# Fitting a small binder to the surface of Bet v 1-C

A protein surface that mixes small nonpolar side chains with long charged ones poses a chemical problem. A partner must come close enough to push water off the nonpolar patches, while leaving each charge either solvated or paired. The site considered here, a helix with a neighbouring strand and loops on the major birch pollen allergen Bet v 1-C, is such a surface. The binder is an 88-residue miniprotein that faces it with a beta sheet.

Target sequence: GVFNYESETTSVIPAARLFKAFILEGDTLIPKVAPQAISSVENIEGNGGPGTIKKITFPEGSPFKYVKERVDEVDHANFKYSYSMIEGGALGDTLEKICNEIKIVATPDGGSILKISNKYHTKGDQEMKAEHMKAIKEKGEALLRAVESYLLAHSDAYN

Starting binder: MELEEKKDSDKVRYLILKFPNDNGYTLHVVVTIEKGDTGEEEYAVSSFLIKDGDPDHPESKVLDYADNIDEEEAIKRLEKALEVLKKL

The predicted pose of the binder on its target:
Amino acid sequence: GVFNYESETTSVIPAARLFKAFILEGDTLIPKVAPQAISSVENIEGNGGPGTIKKITFPEGSPFKYVKERVDEVDHANFKYSYSMIEGGALGDTLEKICNEIKIVATPDGGSILKISNKYHTKGDQEMKAEHMKAIKEKGEALLRAVESYLLAHSDAYN
Amino acid sequence: MELEEKKDSDKVRYLILKFPNDNGYTLHVVVTIEKGDTGEEEYAVSSFLIKDGDPDHPESKVLDYADNIDEEEAIKRLEKALEVLKKL
């Protein structure tokens, strides 16, 4: 089946700066600031635009070895990024894919709101477990906060 | 030592600490404090070492990262990062 989930989170980082660091340059920055969560990101097909296949490798001792993600859309004007987890990782035995969208919206106070949409495609008629969605969400939020901390500590980076 | 505090909302605060030493190193520590739905606070600590003010220097690196910790553990991690700085 298909299970839709939507959420929002906030950041003190301006939307353009966060989109640049977390989304556009995330392949380099995230392994640097959270090496215990992600060991590396490499393009195995494509150059970062729609259709690109990325392989994300997890550190030794992780429950998973890798996940493959496909870039679906990159919208620089609206700070919107869509991608799909298509192989490995948190998909396990119950998920065929997870389709994700992140839209970063500037706030009047100079920060931003991240609007996140997820579509979980389960194998057959299986249900989507709440604890599984929570684990995926928590890992994503941890990566956001690690990048945010880097940007707060490095005021001239990614401006 | 420099200290800056930032608030994102009623739920998230950041403490940004900078500690220089005499040998060109600066330790940056960011402590993130998040309040849960029931008012409980969770901490995260990121520690960054910067050589000669250059984040791209080969010696500039992430020293530590932890999330979902309590205040006591956050203080211990700050103290450990400062011990590393003292030896440089």

Every structure and outcome below comes from computation, and none from a laboratory measurement. Each variant is built on the current lead, the best design so far, and compared with it. Edits always refer to the binder.

## V30Y, S46L and D67I

Together, V30Y, S46L and D67I rank far below the starting design. Originally, binder V30 rests against target S149 and A153, while binder S46 and D67 graze target S149 and A142, respectively. The variant has no reliable predicted pose, so its contacts cannot explain the drop. The starting design remains the current lead.

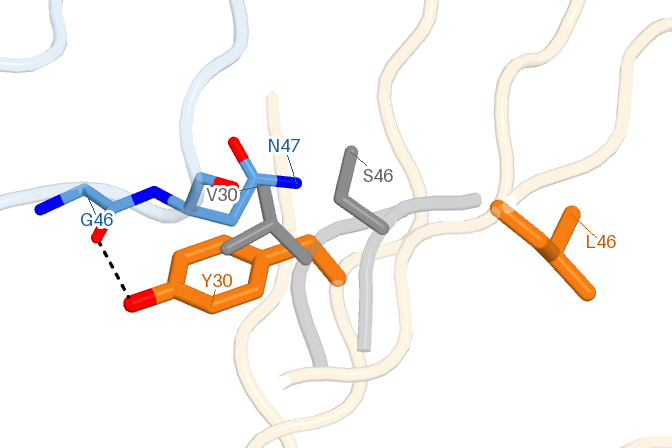
V30Y and S46L with target G46 and N47, the old binder overlaid on the new pose; old side chains are gray, new ones orange and target residues blue. In every panel, a dashed line is a polar contact in that particular model; some don't hold up in repeat predictions, and the text doesn't count them.

## S46T

S46T underperforms in silico. The serine, on the binder's fourth strand, just reaches target S149, and the threonine variant cannot be placed with confidence. Threonine adds only a methyl group, but it branches close to the backbone, which suggests that space here is tight.

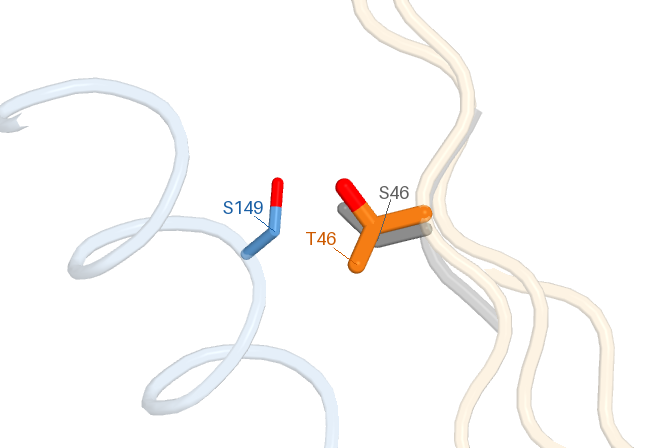
S46T with target S149.

## H28V and E42R

The pair H28V and E42R ranks far higher. Binder H28 lies against target A153 and hydrogen-bonds to its backbone; valine keeps only the packing. Binder position 42 goes from having no consistent partner to brushing target E138, and binder V12 and T32 now meet target R145.

Valine may suit alanine's nonpolar surface, and arginine may be a better neighbour for a glutamate, but their contributions cannot be separated. Both edits are carried forward.

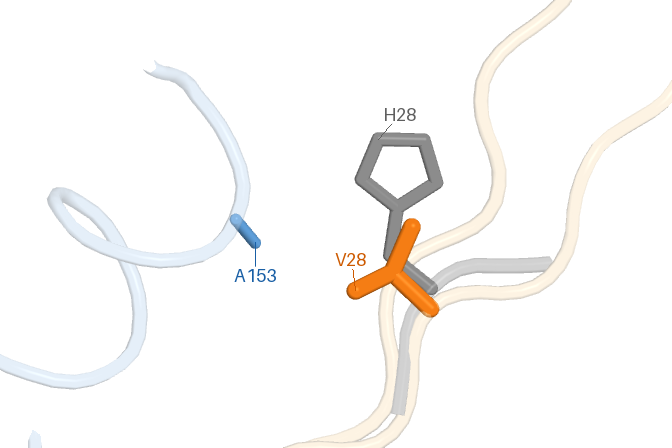
H28V with target A153.

## V12D, R42K and Y65Q

V12D, R42K and Y65Q are predicted to weaken binding greatly. Binder position 12 trades packing on target R145 for a faint contact with T10, and the new lysine no longer reaches target E138. Binder Q65 stays against target A146 but lacks the tyrosine's contacts with A34 and Q36. Binder T32 and E34 also lose their packing on target R145, so a generally looser fit may be responsible.

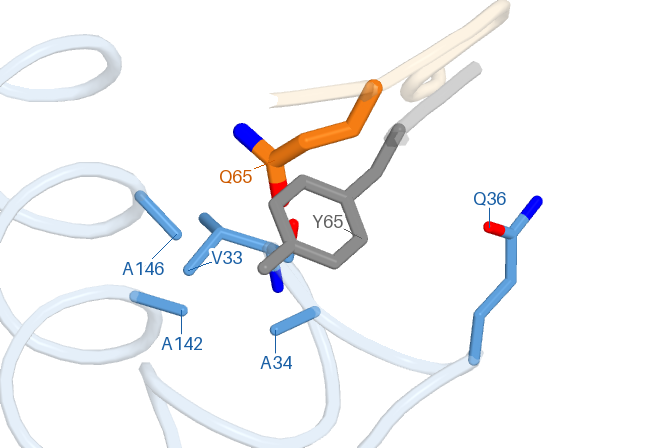
Y65Q with target V33, A34, Q36, A142 and A146.

## Y65F

Y65F ranks slightly higher and joins the current lead. Phenylalanine preserves the packing on target A34 and A146, keeps the backbone hydrogen bond to target Q36, and adds contact with A142. Without its hydroxyl, the ring may settle a little more easily among these alanines.

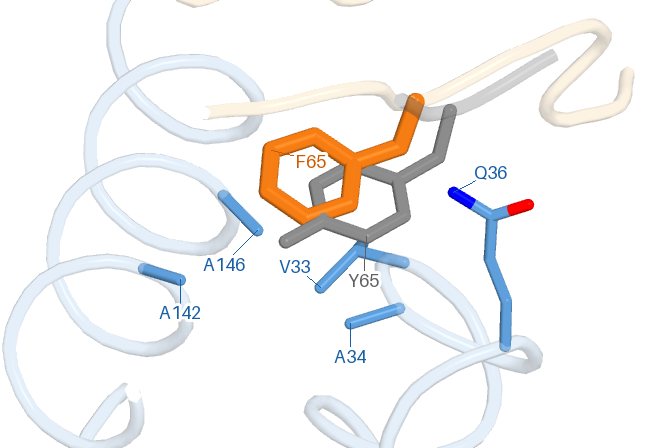
Y65F with target A34, Q36, A142 and A146.

## S46Y

With S46Y, the design underperforms in silico by a wide margin. Where serine skims target A146 and S149, tyrosine presses on R145, A146 and S149 and hydrogen-bonds to the helix backbone. Meanwhile, binder F65 loses target A142. The large ring plausibly props the sheet away from the helix: one residue can gain contacts at the expense of the overall fit.

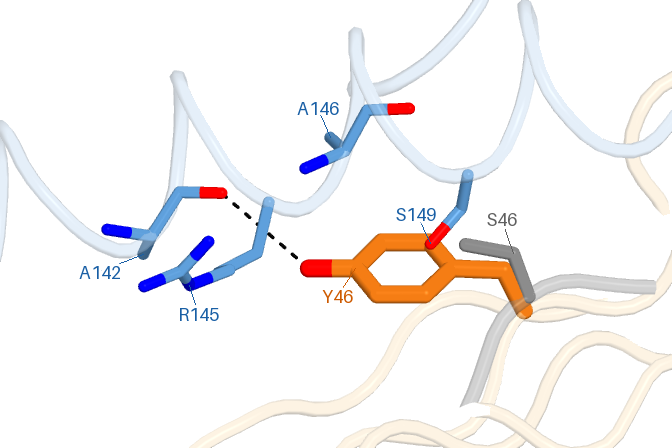
S46Y with target A142, R145, A146 and S149.

## D8A, S46A and D67F

The variant carrying D8A, S46A and D67F outperforms the current lead in silico. Binder A8 gives up the aspartate's hydrogen bonds but still lies on target T10, S11 and V12, and it removes a negative charge near target D109. Binder S9 takes over hydrogen bonding to target T10. Binder A46 remains in light contact with target S149, while F67 extends the aspartate's footprint on target A142 to include E141 and R145.

Less charge repulsion and broader packing are both plausible contributors. All three edits are kept.

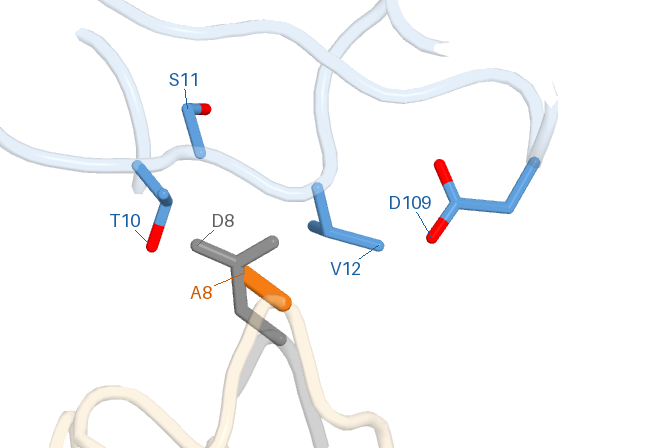
D8A with target T10, S11, V12 and D109.

## F67Y

F67Y leaves the ranking essentially unchanged. The ring still covers target E141, A142 and R145, and it now reaches E138 and hydrogen-bonds to E141. A hydrogen bond may gain little when both partners could bond to water instead. The current lead keeps phenylalanine.

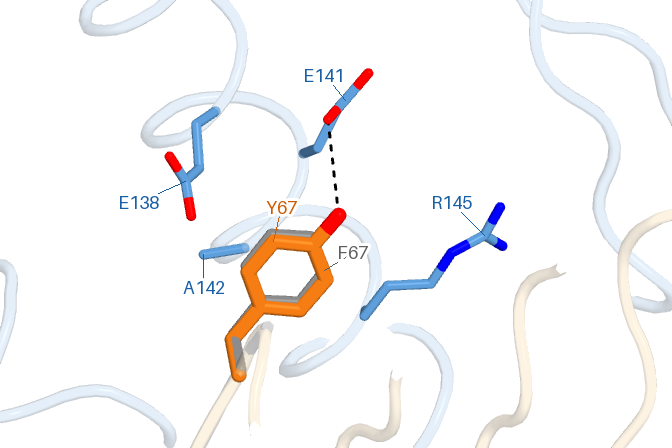
F67Y with target E138, E141, A142 and R145.

## V12F and F65Q

Combining V12F with F65Q gives a variant that ranks about level, and neither edit is kept. Binder F12 packs against target R145, which valine only grazes. Binder Q65 leaves target A142 and R145 but contacts Q36 and A146, while binder E34 loses its salt bridge. Gains and losses may cancel; in this combination, at least, position 65 does not need a ring.

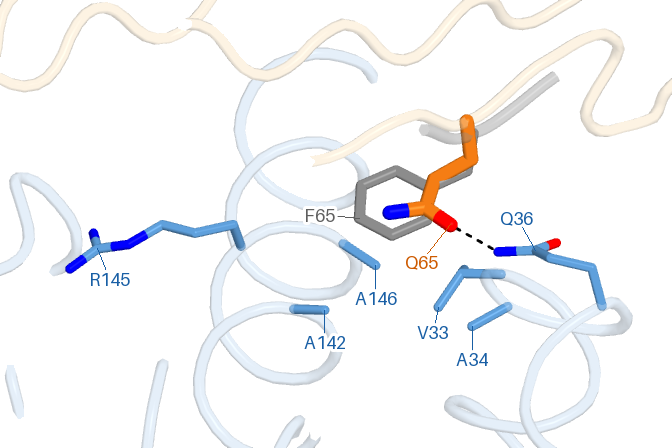
F65Q with target Q36, A142, R145 and A146.

## S9Q, I16M and A46Y

Predicted binding weakens sharply with S9Q, I16M and A46Y. Binder Q9 exchanges the hydrogen bond to target T10 for a backbone hydrogen bond with D109, and binder M16 sits more firmly on target L152. Binder Y46 pushes against target S149 and Y150, where alanine hardly reaches S149. Crowding at position 46 is the likeliest cause, given S46Y, though the other edits may contribute.

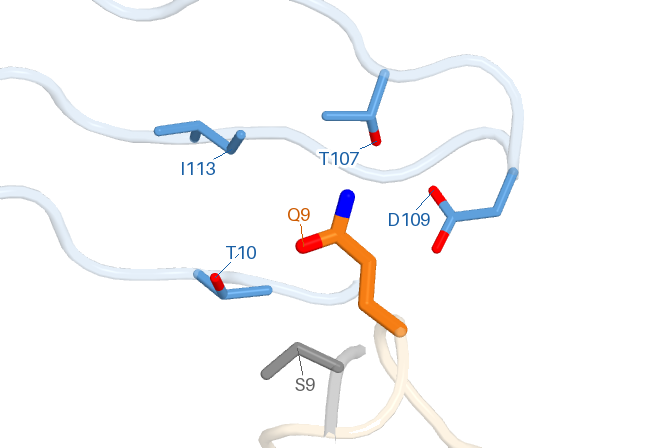
S9Q with target T10, T107, D109 and I113.

## F48A and F65V

F48A with F65V ranks far lower. In the current lead, binder F48 covers target S149, Y150, A153 and H154, and binder F65 covers target A142, R145 and A146. With both rings gone, no dependable pose emerges. The loss of so much nonpolar surface probably matters, but neither ring is tested alone here.

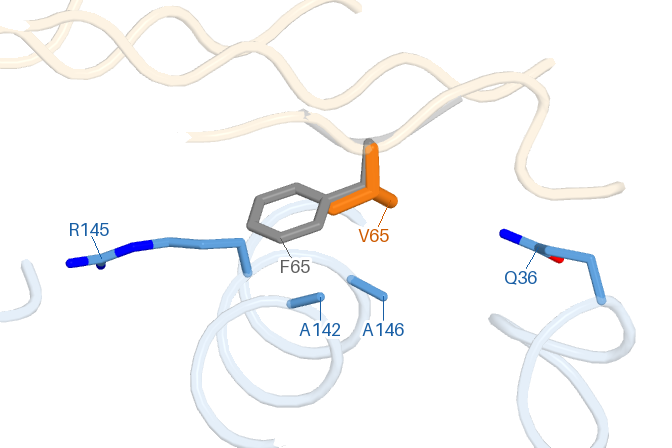
F65V with target Q36, A142, R145 and A146, the old binder overlaid on the new pose.

## T32S, V62W and N68R

As a set, T32S, V62W and N68R underperform in silico. Binder position 32 keeps the same marginal contacts. Binder W62 adds target A146 to valine's contact with V33, and binder R68 forms salt bridges with target E138 and E141, where asparagine only brushes E138. These apparent gains do not explain the decline.

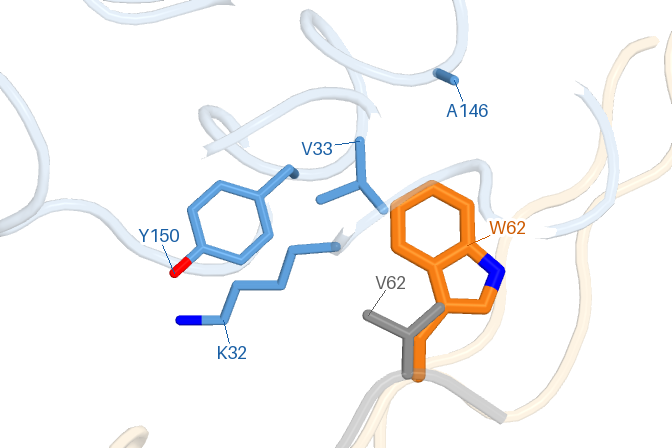
V62W with target K32, V33, A146 and Y150.

## V28T, K61P and F65Y

V28T, K61P and F65Y make no clear difference to predicted binding. Threonine, similar in shape to valine, stays on target A153, and binder position 61 has no lasting target contact before or after. Binder Y65 retains the ring's packing and adds hydrogen bonds to the backbone of target A142 and A146. Phenylalanine's earlier small advantage is not evident in this combination, and the current lead stands.

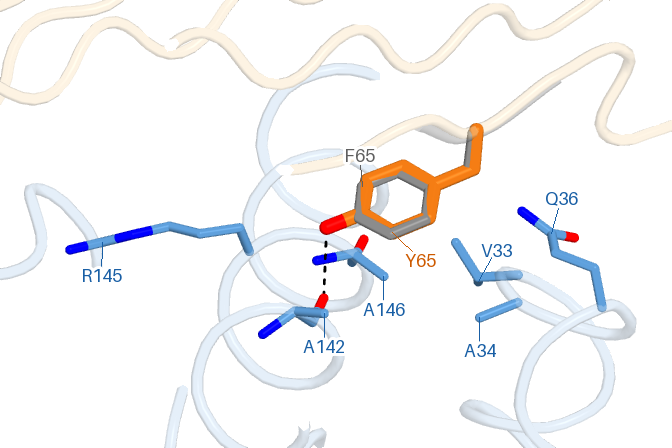
F65Y with target Q36, A142, R145 and A146.

## A8T, V30Y and F67W

The ranking falls far lower with A8T, V30Y and F67W. Each edit enlarges a side chain already in contact: binder A8 with target T10 to V12, binder V30 with target S149 and L152, and binder F67 with target E141, A142 and R145. The new pose is too uncertain to interpret. Both variants containing V30Y fare badly, which suggests limited room there without proving it.

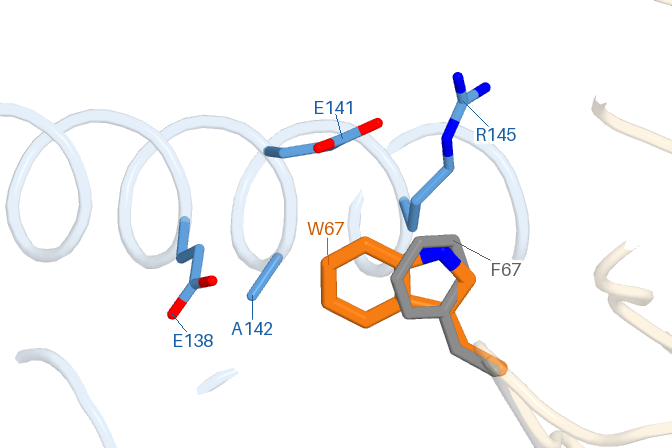
F67W with target E138, E141, A142 and R145, the old binder overlaid on the new pose.

## L3V, P20K and E34Y

L3V, P20K and E34Y are predicted to weaken binding. Binder positions 3 and 20 have no regular target partner in either form. Binder E34 lies along target R145 and pairs with its charge, whereas tyrosine makes no stable contact. The lost salt bridge is a reasonable explanation, although the other edits could affect the binder's own fold.

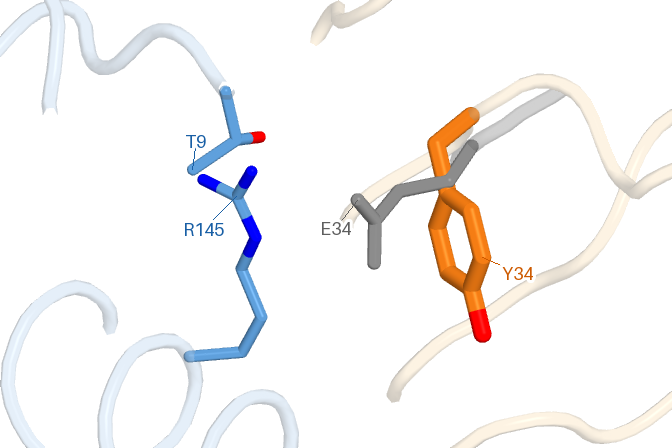
E34Y with target T9 and R145.

## V12S

V12S ranks alongside the current lead and is not adopted. Binder V12 lightly touches target T9, T10 and R145, and serine reaches only T10. Binder Y14 gains a hydrogen bond to target R145 as binder K6 and A8 lose some packing. Position 12 appears peripheral enough to accept a small polar group.

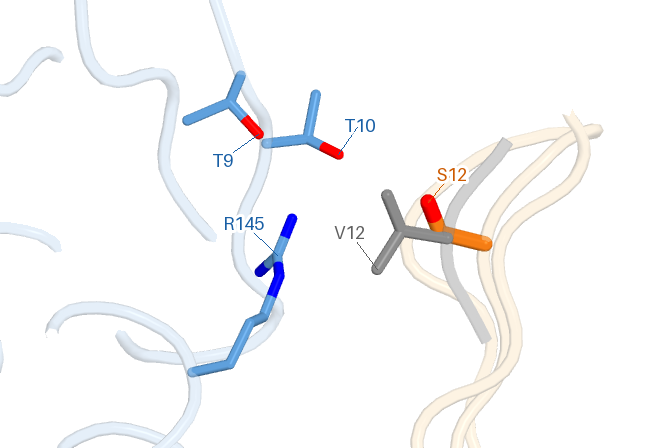
V12S with target T9, T10 and R145.

## A46G and F67Y

In silico, A46G with F67Y performs about as well as the current lead, which stays in place. Glycine, like alanine, just meets target S149, and the tyrosine again keeps the ring's packing while hydrogen-bonding to target E141. Since F67Y alone is neutral, binder position 46 seems to need little or no side chain.

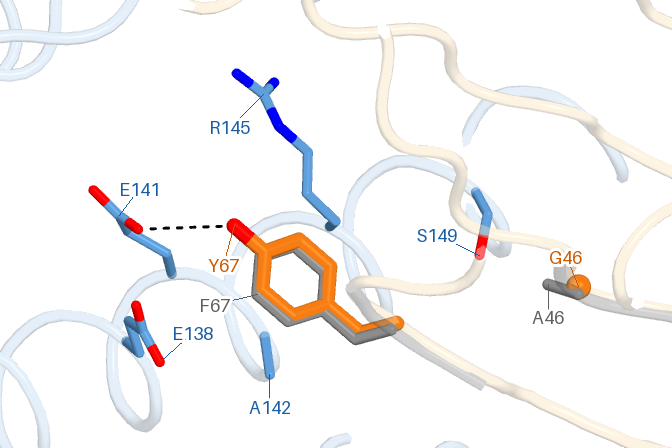
F67Y and A46G with target E138, E141, A142, R145 and S149.

## V12Y and F67Y

Predicted binding holds steady with V12Y and F67Y, and neither is carried forward. Binder Y12 replaces valine's glancing contacts with hydrogen bonds to target T9, E141 and R145. Binder Y67 covers the same residues as phenylalanine. Binder A8 and S9 lose packing on target T10, which may offset the new bonds.

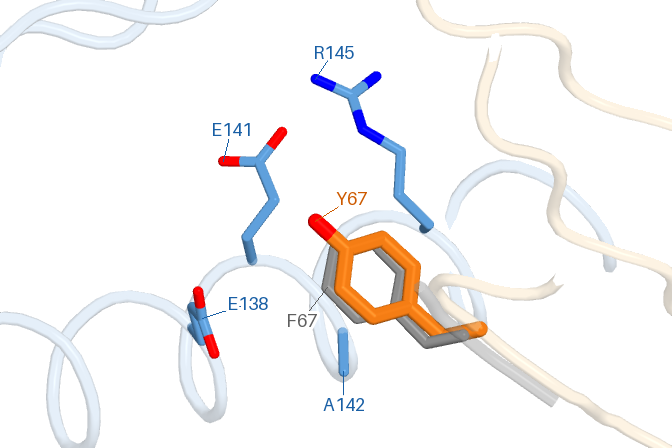
F67Y with target E138, E141, A142 and R145.

## Y14I

Y14I ranks about the same, so the tyrosine stays. Isoleucine keeps the packing on target V12 and L152 but loses the contacts with E148 and the hydrogen bond to the target V12 backbone. Binder I16 closes onto target L152, while binder A8 loses its packing. Covering the nonpolar patch may be the main job of position 14.

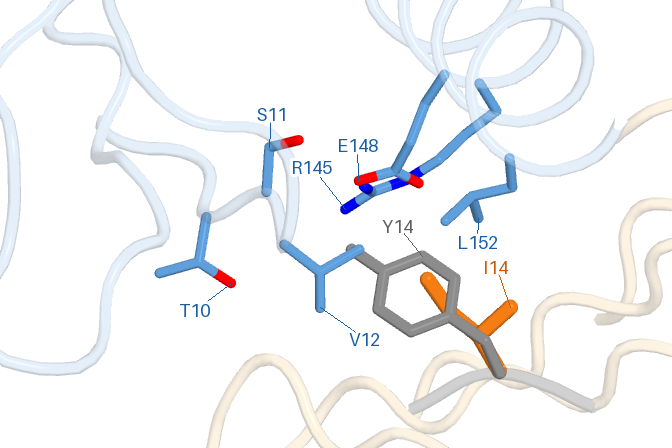
Y14I with target V12, R145, E148 and L152.

## The highest-ranked design

The best design carries D8A, H28V, E42R, S46A, Y65F and D67F. It ranks far above the start, and its interface is predicted with confidence.

Final binder: MELEEKKASDKVRYLILKFPNDNGYTLVVVVTIEKGDTGEERYAVASFLIKDGDPDHPESKVLDFAFNIDEEEAIKRLEKALEVLKKL

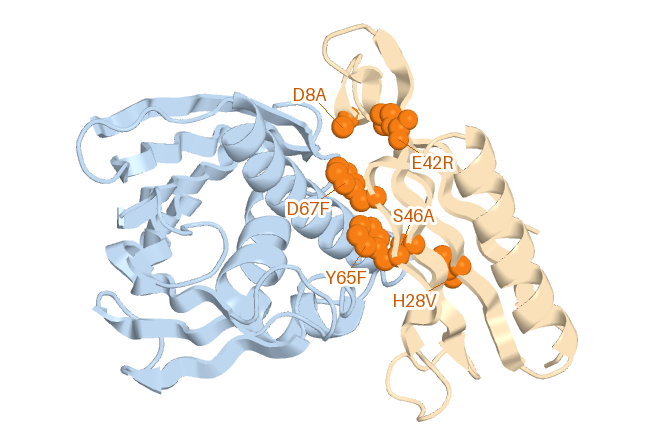
The whole final complex, with the target pale blue, the binder pale orange and side chains that differ from the start as orange spheres.

## What this target wants from a binder

The predictions favor a sheet that lies close against the target helix and covers its alanine-rich face with nonpolar side chains. Binder F48 covers the region around target Y150 and A153, while F65 and F67 cover the stretch from target E141 to A146. Tyrosine serves about equally at binder position 67, and position 65 accepts tyrosine or glutamine in some combinations. Compact residues complete the surface: valines at binder positions 28, 30 and 62, and a very small residue such as alanine or glycine at 46.

At the edges, the favored design pairs binder E34 with target R145, places uncharged A8 near target D109, and hydrogen-bonds S9 to target T10, though these positions are only edited alongside others. Binder position 14 can cover target V12 and L152 with either tyrosine or isoleucine, and binder position 12 tolerates several uncharged residues.

The clearest thing to avoid is bulk or branching at binder position 46. Combined edits also argue against tyrosine at 30, aspartate at 12, and removing the rings at 48 and 65 together. Extra hydrogen bonds and salt bridges do not reliably improve predicted binding, which appears to depend more on a close, uncrowded fit.